# Editing a Nanobody Against a Polymerase Beta Domain Protein

The target is a DNA polymerase beta domain protein region from Pyrodictiaceae.

Target sequence: MVDKIDVLMAKWFYELRDTWREAARIVARAAKRLYPDARVYLIGSVAEGTFTATSDLDILVVLPRDPDPRERLEAKTRILLTAFDEGLPLHYPVDLHVVGPKGFERYKRHAKRMIPLDH

Starting binder, a nanobody, with both chains numbered sequentially: QVQLVESGGGLVQAGGSLRLSCAASGNIPRVYLMGWYRQTPGSQRELVATIIRSRRTPAGNTNYVDSVKGRFTISGDNAKNTVYLQMSSLKPEDTAVYYCNLKQVPRSTGELLDYWGQGTQVTVSS

Here is the predicted structure of the unmutated complex.
């Protein structure tokens, strides 16, 4: 007998598996519309092919200059609200990382895979 | 334009509870972020809690500052265009003016717009 938690976890895994490409495309398009000079990458467990039902869709947005904390929060908010308005489900487990060139160097050193989304 | 009206503030003893309300009116956008901030004299406003909102669907994800997790709950009522902050296990350090905020990004401009209420005082006595 499959318990309720096991059924819910299976639903979230299949939802992420089946929808992450479209979700990533929506977020990347929103980011490029708002920040045309930004570079956008898929990172984390989805990029590595190791995601689980509890994984986030991790998107890295690299701005041309290093943002301060206020600018970083503003960019995250602008991108996410635009993505939601353009069809991203409000409950979608997206984790948006906004950095500049210095932060990008740190991600390059530690990320196992970074897949470009800005095309 | 959007207008925000807070209510529910007041004086309460430590360990007590209060429920703040924020009613939004005017041109409510299709998707927006609502939340509560708080401020003490001489400090910047501090985020307390946020909730993703839509006119038609149930509310999206919530977020909380660490100091209020487990004690405060943000929720919404789509029929009334209202969000609530249920505050429990209140501490003297929660004393502040609480401000309701709504953020939107219009499709035409892409700019982040902020709307603020006038604030409601919460005072927690020891």
């Amino acid at each position: 007998m499959v318990d309720k938690i096991d059924v819910l976890m299976a639903k979230w895994f299949y939802e992420l598996r089946d929808t992450w490409r479209e979700a990533a495309r929506i977020v990347a398009r929103a980011a490029k519309r708002l920040y045309p000079d930004a570079r956008v990458y898929l990172i984390g467990s989805v990029a590595e092919g190791t995601f689980t039902a509890t994984s986030d869709l991790d998107i890295l947005v690299v701005l041309p200059r290093d943002p301060d904390p206020r600018e970083r929060l503003e960019a995250k908010t602008r991108i996410l609200l635009t993505a939601f308005d353009e069809g991203l489900p409000l409950h979608y487990p997206v984790d948006l990382h906004v950095v500049g060139p210095k932060g990008f160097e740190r991600y390059k050193r530690h990320a196992k895979r970074m897949i470009p989304l800005d095309h | 334009q959007v207008q925000l009206v807070e209510s529910g503030g007041g004086l309460v003893q430590a360990g007590g509870s209060l429920r703040l309300s924020c009613a939004a009116s005017g041109n409510i956008p299709r998707v927006y972020l609502m939340g509560w901030y708080r401020q003490t004299p001489g400090s910047q406003r501090e985020l307390v809690a946020t909730i993703i909102r839509s006119r038609r669907t149930p509310a999206g994800n919530t977020n909380y500052v660490d100091s209020v997790k487990g004690r405060f709950t943000i929720s919404g009522d789509n029929a009334k265009n209202t969000v609530y902050l249920q505050m429990s296990s209140l501490k003297p350090e929660d004393t502040a003016v609480y401000y309701c905020n709504l953020k939107q990004v219009p499709r035409s401009t892409g700019e982040l717009l902020d709307y603020w209420g006038q604030g409601t005082q919460v005072t927690v006595s020891s």

Every structure and binding outcome described here was computed, not measured in an experiment.

## Y32D

This edit replaced a tyrosine in the binder's CDR1 with aspartate. Y32 sat near the edge of the interface, where it made only slight contact with the target's L81.

According to the prediction, Y32D made the binder better at holding the target. The mutant became the current lead, and D32 was carried forward.

The new aspartate touched L81 as lightly as the tyrosine had. Nearby, the binder's R30 kept its salt bridge with the target's D85 but lost a hydrogen bond to that residue's backbone. These contacts don't explain the gain.

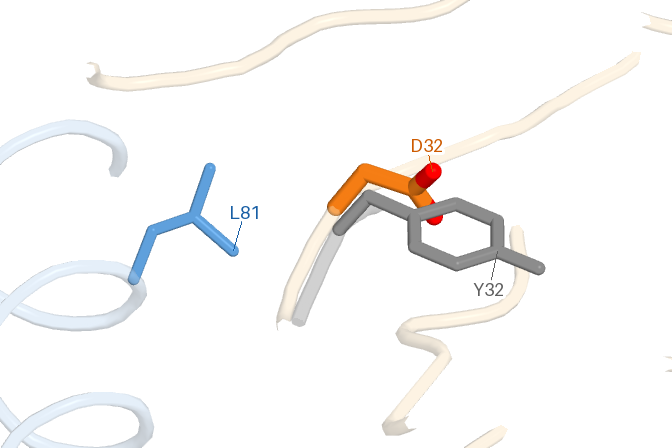
Y32D with the old side chain in gray, the new one in orange and the target's L81 in blue. Here and below, any dashes link polar atoms that lie close in one sampled model; the text goes by what most predictions agree on, which may be fewer bonds.

## D32E, S54W, E111Y

Three edits came together here. In CDR1, D32 lightly touched the target's L81. In CDR2, S54 packed against the target's L90. In CDR3, E111 brushed the target's R78.

Let's talk about D32E, S54W and E111Y. Together they were predicted to hurt binding to the target badly, so the current lead stayed in place.

The model could not settle on a reliable placement, so there are no new contacts to read. One possible reason is size: tryptophan is far bulkier than the serine that had fitted against L90. The trio doesn't show which edit did the harm.

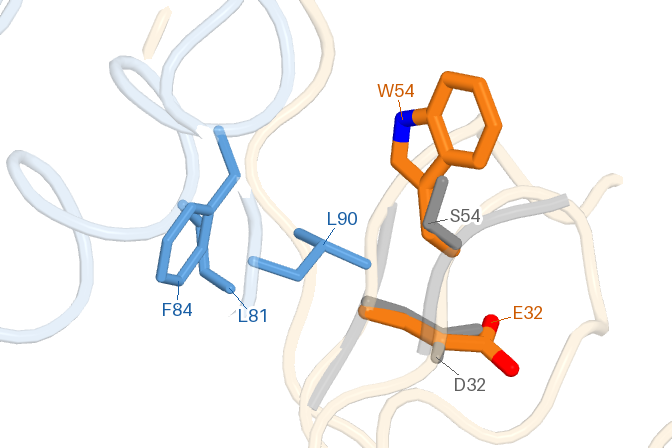
S54W and D32E, with the target's L81, F84 and L90.

## D32P, L33I, I52F

The next mutant changed two neighbors in CDR1 and one residue in CDR2. D32 made its slight contact with the target's L81, while L33 packed firmly against that same leucine. I52 lay against the target's F84 and L90.

Predicted engagement of the target by the D32P, L33I, I52F variant waned sharply. The current lead was kept.

No dependable pose emerged. Phenylalanine is larger than isoleucine and may have been hard to fit against F84 and L90, but the proline or the reshaped side chain at position 33 could equally have contributed.

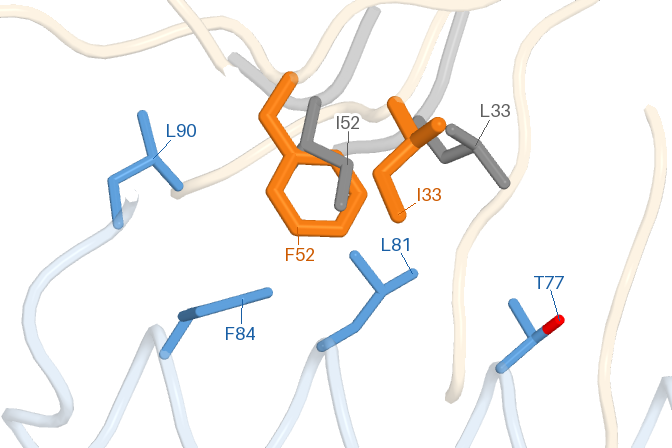
I52F and L33I laid onto the earlier design's pose, with the target's T77, L81, F84 and L90.

## R30H, T57V, L112P

This mutant touched three loops. R30 in CDR1 formed a salt bridge with the target's D85. T57 in CDR2 packed on the target's L90, and L112 in CDR3 packed on the target's E74 and R78.

According to the prediction, R30H, T57V and L112P made the binder much worse at holding the target. None of the three was kept.

The modelled complex was too uncertain to show what replaced the old contacts. Histidine is mostly uncharged at neutral pH, so it was probably a weaker partner for D85 than arginine. How much of the loss belongs to that edit is unknown.

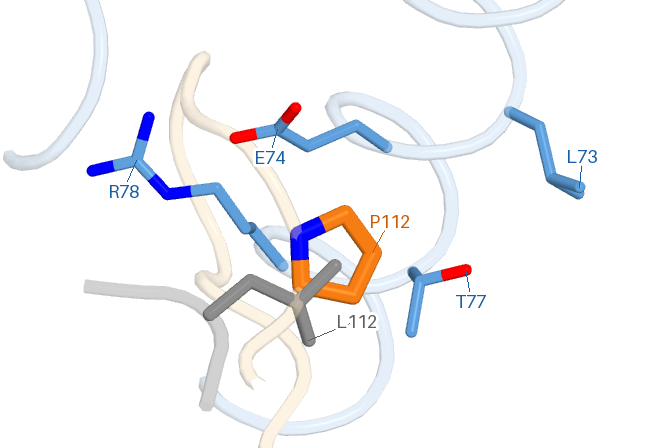
L112P laid onto the earlier design's pose, with the target's L73, E74, T77 and R78.

## V31E

This was a single edit in CDR1. V31 packed against the target's F84 and D85, placing a small, greasy side chain beside an aromatic ring and an acid.

Let's talk about V31E. It was predicted to hurt binding to the target severely, and the current lead kept its valine.

No trustworthy pose came back. The likely reason is charge: glutamate is negative, and so is the D85 it would have had to sit beside. Because nothing else changed, the loss can be assigned to this edit.

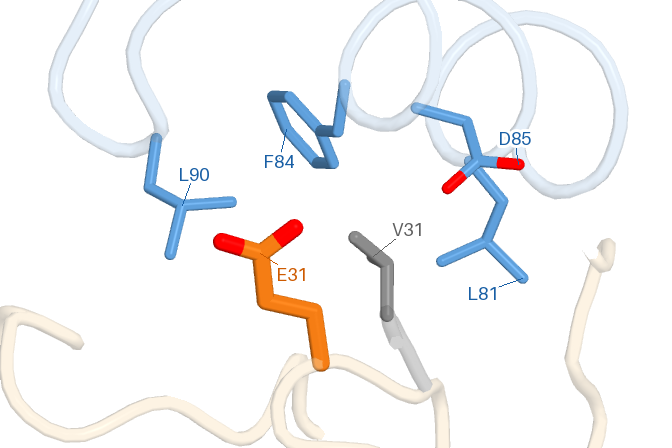
V31E, with the target's L81, F84, D85 and L90.

## D32Y, K103F, E111K

One of these edits, D32Y, restored the starting residue in CDR1. The other two were in CDR3, where K103 lightly touched the target's T77 and L81, and E111 brushed the target's R78. D32 itself had only its faint contact with L81.

Predicted engagement of the target by the D32Y, K103F, E111K variant waned drastically. The current lead was unchanged.

The model gave no clear view of the new side chains. All three old residues made only light contacts, so those contacts don't explain so large a loss, and the edits cannot be separated.

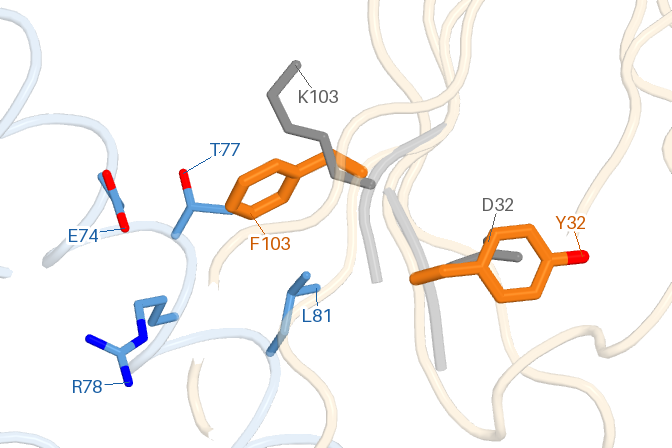
K103F and D32Y laid onto the earlier design's pose, with the target's E74, T77, R78 and L81.

## R107I, G110L, L112Y

All three edits fell in CDR3. R107 packed on the target's D85 and formed a salt bridge with it, although it also lay near the like-charged R33 of the target. G110 made a hydrogen bond to the target's R78 through its own backbone. L112 packed on the target's E74 and R78.

According to the prediction, R107I, G110L and L112Y made the binder far worse at holding the target. The current lead stood.

Again, the pose was too unsure to interpret. Isoleucine has no charge and cannot form a salt bridge with D85, which probably cost something, though the other two edits may have done harm as well.

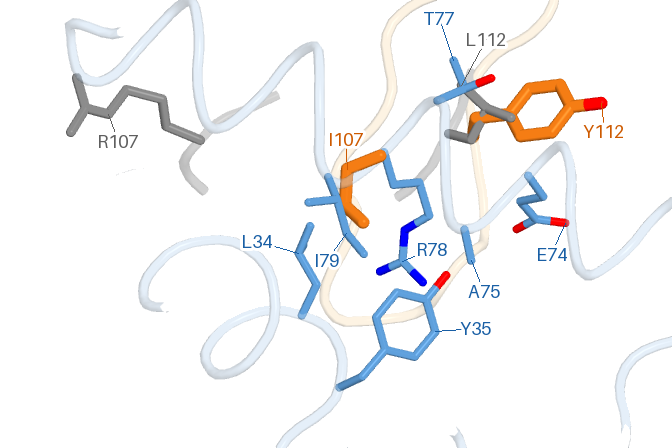
R107I and L112Y laid onto the earlier design's pose, with the target's L34, Y35, E74, A75, T77, R78 and I79.

## R53I, Q104R, E111K

These edits sat where the binder had little grip. R53 in CDR2 had no steady contact with the target. In CDR3, Q104 lightly touched the target's L81, and E111 brushed the target's R78.

Let's talk about R53I, Q104R and E111K. As a group, they were predicted to leave binding to the target about the same, so the current lead was retained and the edits were not.

I53 still had no steady contact, while R104 and K111 made the same faint touches as before. The binder's unedited R30 regained its hydrogen bond to the backbone of D85 and packed on that residue. The small role of the edited positions probably explains why so little changed.

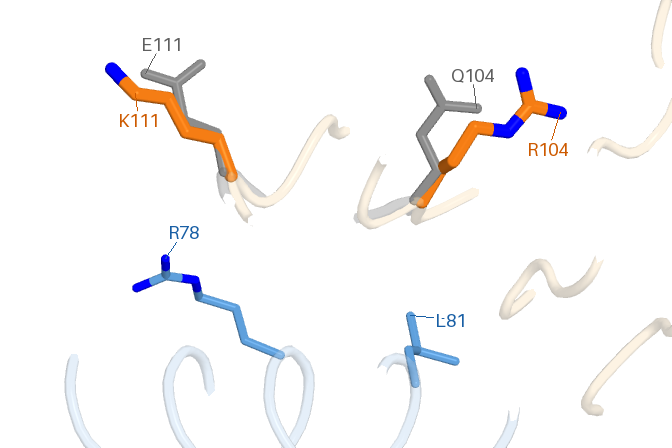
E111K and Q104R, with the target's R78 and L81.

## V31D, R107G, E111R

This mutant changed V31, which packed on the target's F84 and D85, and R107, which held D85 through a salt bridge. It also changed E111, which lightly touched the target's R78.

Predicted engagement of the target by the V31D, R107G, E111R variant waned heavily. The current lead remained.

Here the binder was modelled in a different pose. D31 made hydrogen bonds to the target's S45 and S55, with further ones from its backbone to T52 and T54, and packed on T52 and S55. G107 formed a backbone-to-backbone hydrogen bond with F51, and R111 had no steady contact. Aspartate at position 31 would have put a negative charge near D85, which may have helped to disfavor the original pose.

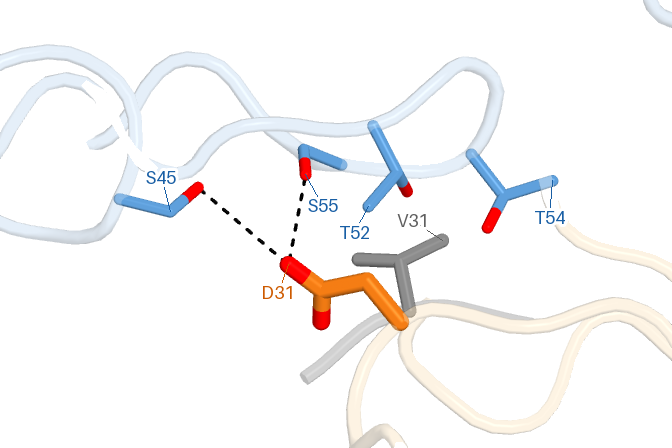
V31D, with the old binder laid onto the new pose and the target's S45, T52, T54 and S55.

## R30P, I52L, V105L

Each edit here was in a different loop. R30 formed its salt bridge with the target's D85, I52 packed on the target's F84 and L90, and V105 in CDR3 packed on the target's R78 and L81.

According to the prediction, R30P, I52L and V105L made the binder much worse at holding the target. The current lead held its place.

The new interface could not be modelled with confidence. Proline lacks arginine's positive charge, so losing the bond to D85 is a reasonable suspect. The two leucine edits cannot be cleared.

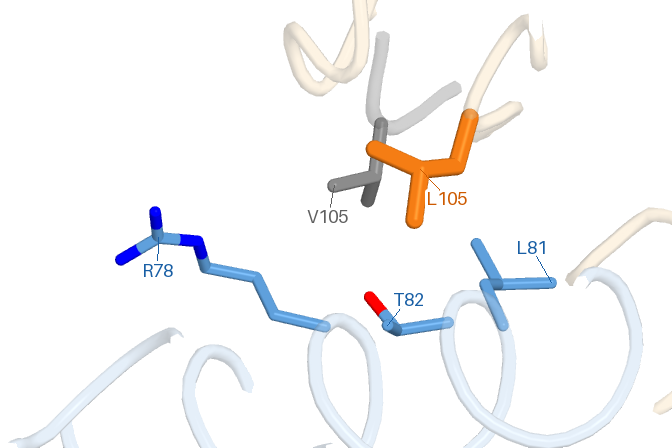
V105L, with the target's R78, L81 and T82.

## V31T, S54T, R107Y

V31 packed on the target's F84 and D85, S54 packed on the target's L90, and R107 made its salt bridge with D85. This mutant replaced all three with residues that are uncharged but able to form hydrogen bonds.

Let's talk about V31T, S54T and R107Y. The trio was predicted to hurt binding to the target greatly, and the current lead survived.

This time the contacts were visible. T31 still packed on F84 and made a hydrogen bond to D85, and T54 still packed on L90. Y107 formed hydrogen bonds to the target's R33 and E86, plus one from its backbone to R33, and packed on R33, T82, D85 and E86. R30 packed on D85 too. More contacts did not mean a better prediction, perhaps because tyrosine could not replace the lost salt bridge.

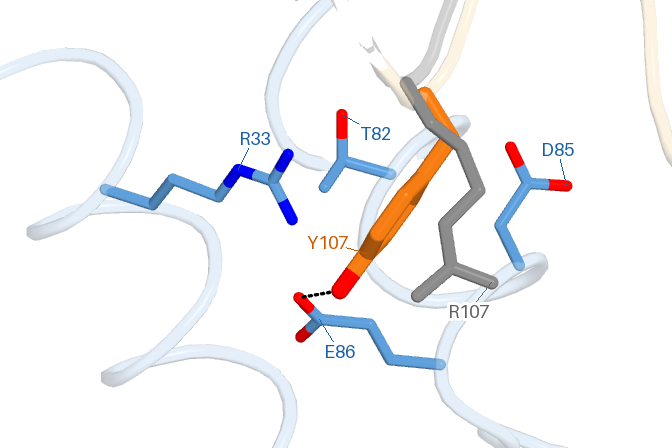
R107Y, with the target's R33, T82, D85 and E86.

## I52V, R107K, G110R

I52 packed on the target's F84 and L90, R107 held the target's D85, and G110 used its backbone to hydrogen-bond with the target's R78.

Predicted engagement of the target by the I52V, R107K, G110R variant waned strongly. The current lead stayed.

V52 kept both of its predecessor's contacts. K107 only grazed D85, despite keeping the positive charge. R110 retained the backbone hydrogen bond to R78 and packed on the target's R33 and L34. Elsewhere, R30 regained its hydrogen bond to D85's backbone and L112 packed on T77. A likely cost was the new arginine's positive charge close to R33, which is also positive.

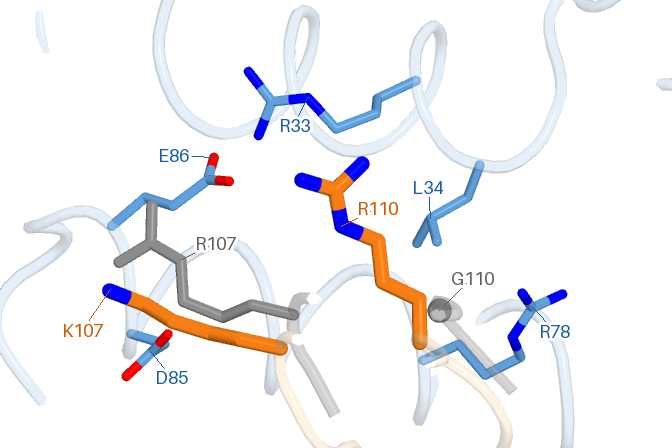
G110R and R107K, with the target's R33, L34, R78, D85 and E86.

## R30H, S54P, L112I

R30 formed the salt bridge with the target's D85, S54 packed on the target's L90, and L112 packed on the target's E74 and R78.

According to the prediction, R30H, S54P and L112I made the binder far worse at holding the target. The current lead was not replaced.

No pose was firm enough to read. As in the earlier mutant with R30H, histidine's weaker charge may have undercut the pairing with D85, but its partners again blur the picture.

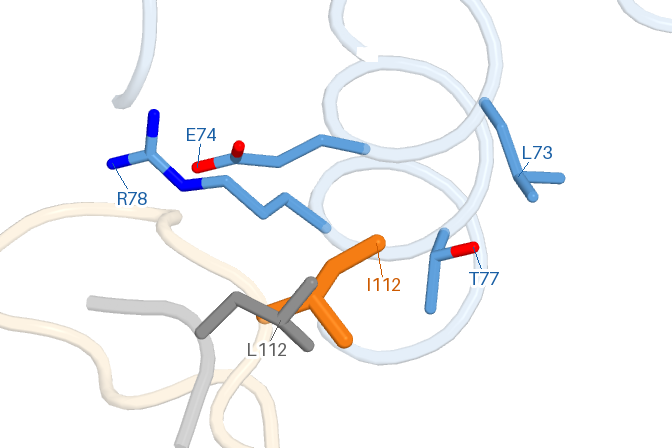
L112I laid onto the earlier design's pose, with the target's L73, E74, T77 and R78.

## G35A, I52V, K103I

G35 in CDR1 had no steady contact with the target. I52 packed on the target's F84 and L90, and K103 lightly touched the target's T77 and L81.

Let's talk about G35A, I52V and K103I. Together they were predicted to help binding to the target. This mutant became the current lead, carrying all three edits forward alongside D32.

The pose shifted. V52 kept F84 and L90 and added the target's M9, while A35 remained without steady contact and I103 still touched T77 and L81 only lightly. R30 packed on D85, L33 gained the target's I5, and the framework residue L47 gained the target's L8. The added greasy contacts probably helped, but no single edit can claim the gain.

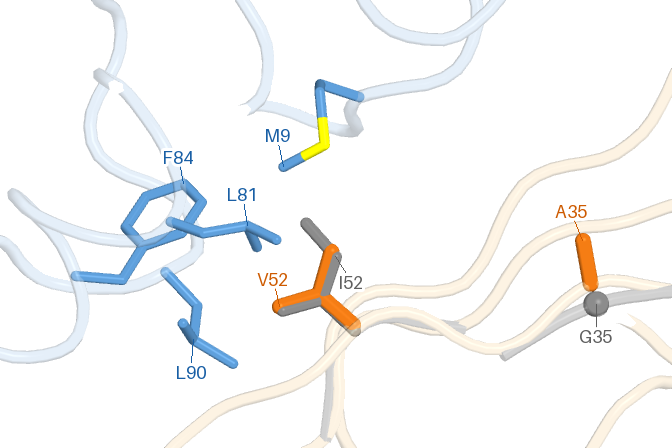
I52V and G35A, with the old binder laid onto the new pose and the target's M9, L81, F84 and L90.

## S54R, T57I, L112V

In the shifted pose, S54 and T57 both packed on the target's L90. L112 packed on the target's E74, T77 and R78.

Predicted engagement of the target by the S54R, T57I, L112V variant waned severely. The current lead kept its original residues at all three positions.

The model found no convincing placement. Arginine would have brought a charge to a spot that rested on greasy L90, which may have been unfavorable, but the other edits could also have mattered.

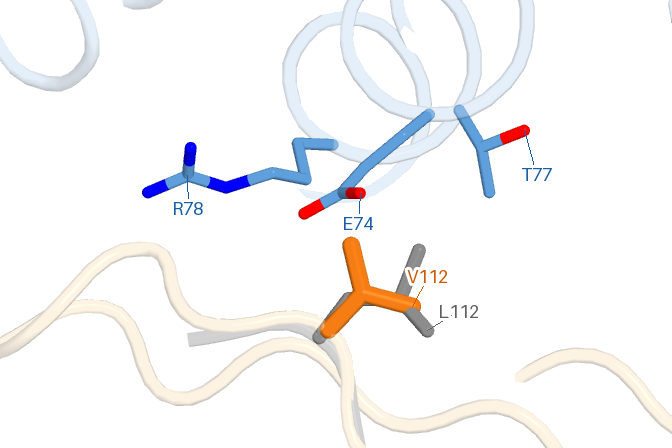
L112V laid onto the earlier design's pose, with the target's E74, T77 and R78.

## The final design

The best design overall was the G35A, I52V, K103I mutant, which also carried Y32D. It was predicted to be far better than the starting binder, with a confidently modelled interface.

Final binder sequence: QVQLVESGGGLVQAGGSLRLSCAASGNIPRVDLMAWYRQTPGSQRELVATIVRSRRTPAGNTNYVDSVKGRFTISGDNAKNTVYLQMSSLKPEDTAVYYCNLIQVPRSTGELLDYWGQGTQVTVSS

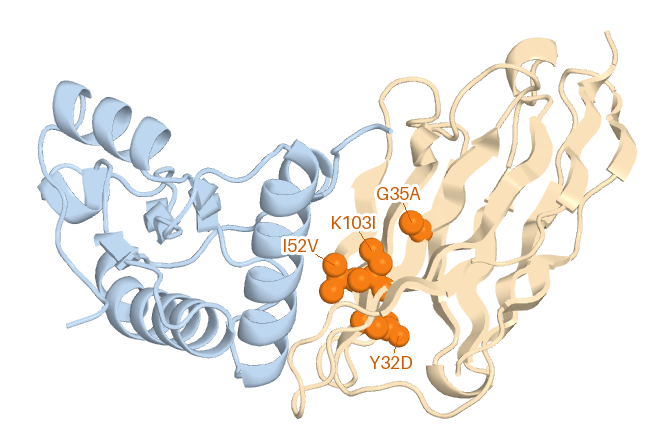
The whole final complex, with the target in pale blue, the binder in pale orange and the side chains that differ from the start as orange spheres.

## What this target wants from a binder

The predictions favor positive charge facing the target's D85. The binder's R30 and R107 both form salt bridges with it, and every mutant that replaced either one fared far worse. Even lysine at 107 only grazed D85. Those edits always came in groups, so the cost of each remains uncertain.

Beside that charge, the predictions favor small, greasy side chains. V31 packs on F84 and D85, and the single edit V31E argues clearly against an acid there. Valine at 52 suits M9, F84 and L90, while L33 and V105 rest on L81. Larger phenylalanine at 52 appeared only in a failed group. S54 and T57 sit against L90, where no replacement appeared in a successful mutant.

In CDR3, L112 is best left alone: proline, tyrosine, isoleucine and valine all appeared in mutants that fared far worse. G110 also looks worth keeping, since leucine and arginine there both came with large losses.

The edges offer more freedom. R53I, Q104R and E111K together changed little, and D32 was favored over tyrosine for reasons the contacts don't reveal. Above all, the predictions advise against trading the D85 salt bridges for a larger number of other contacts.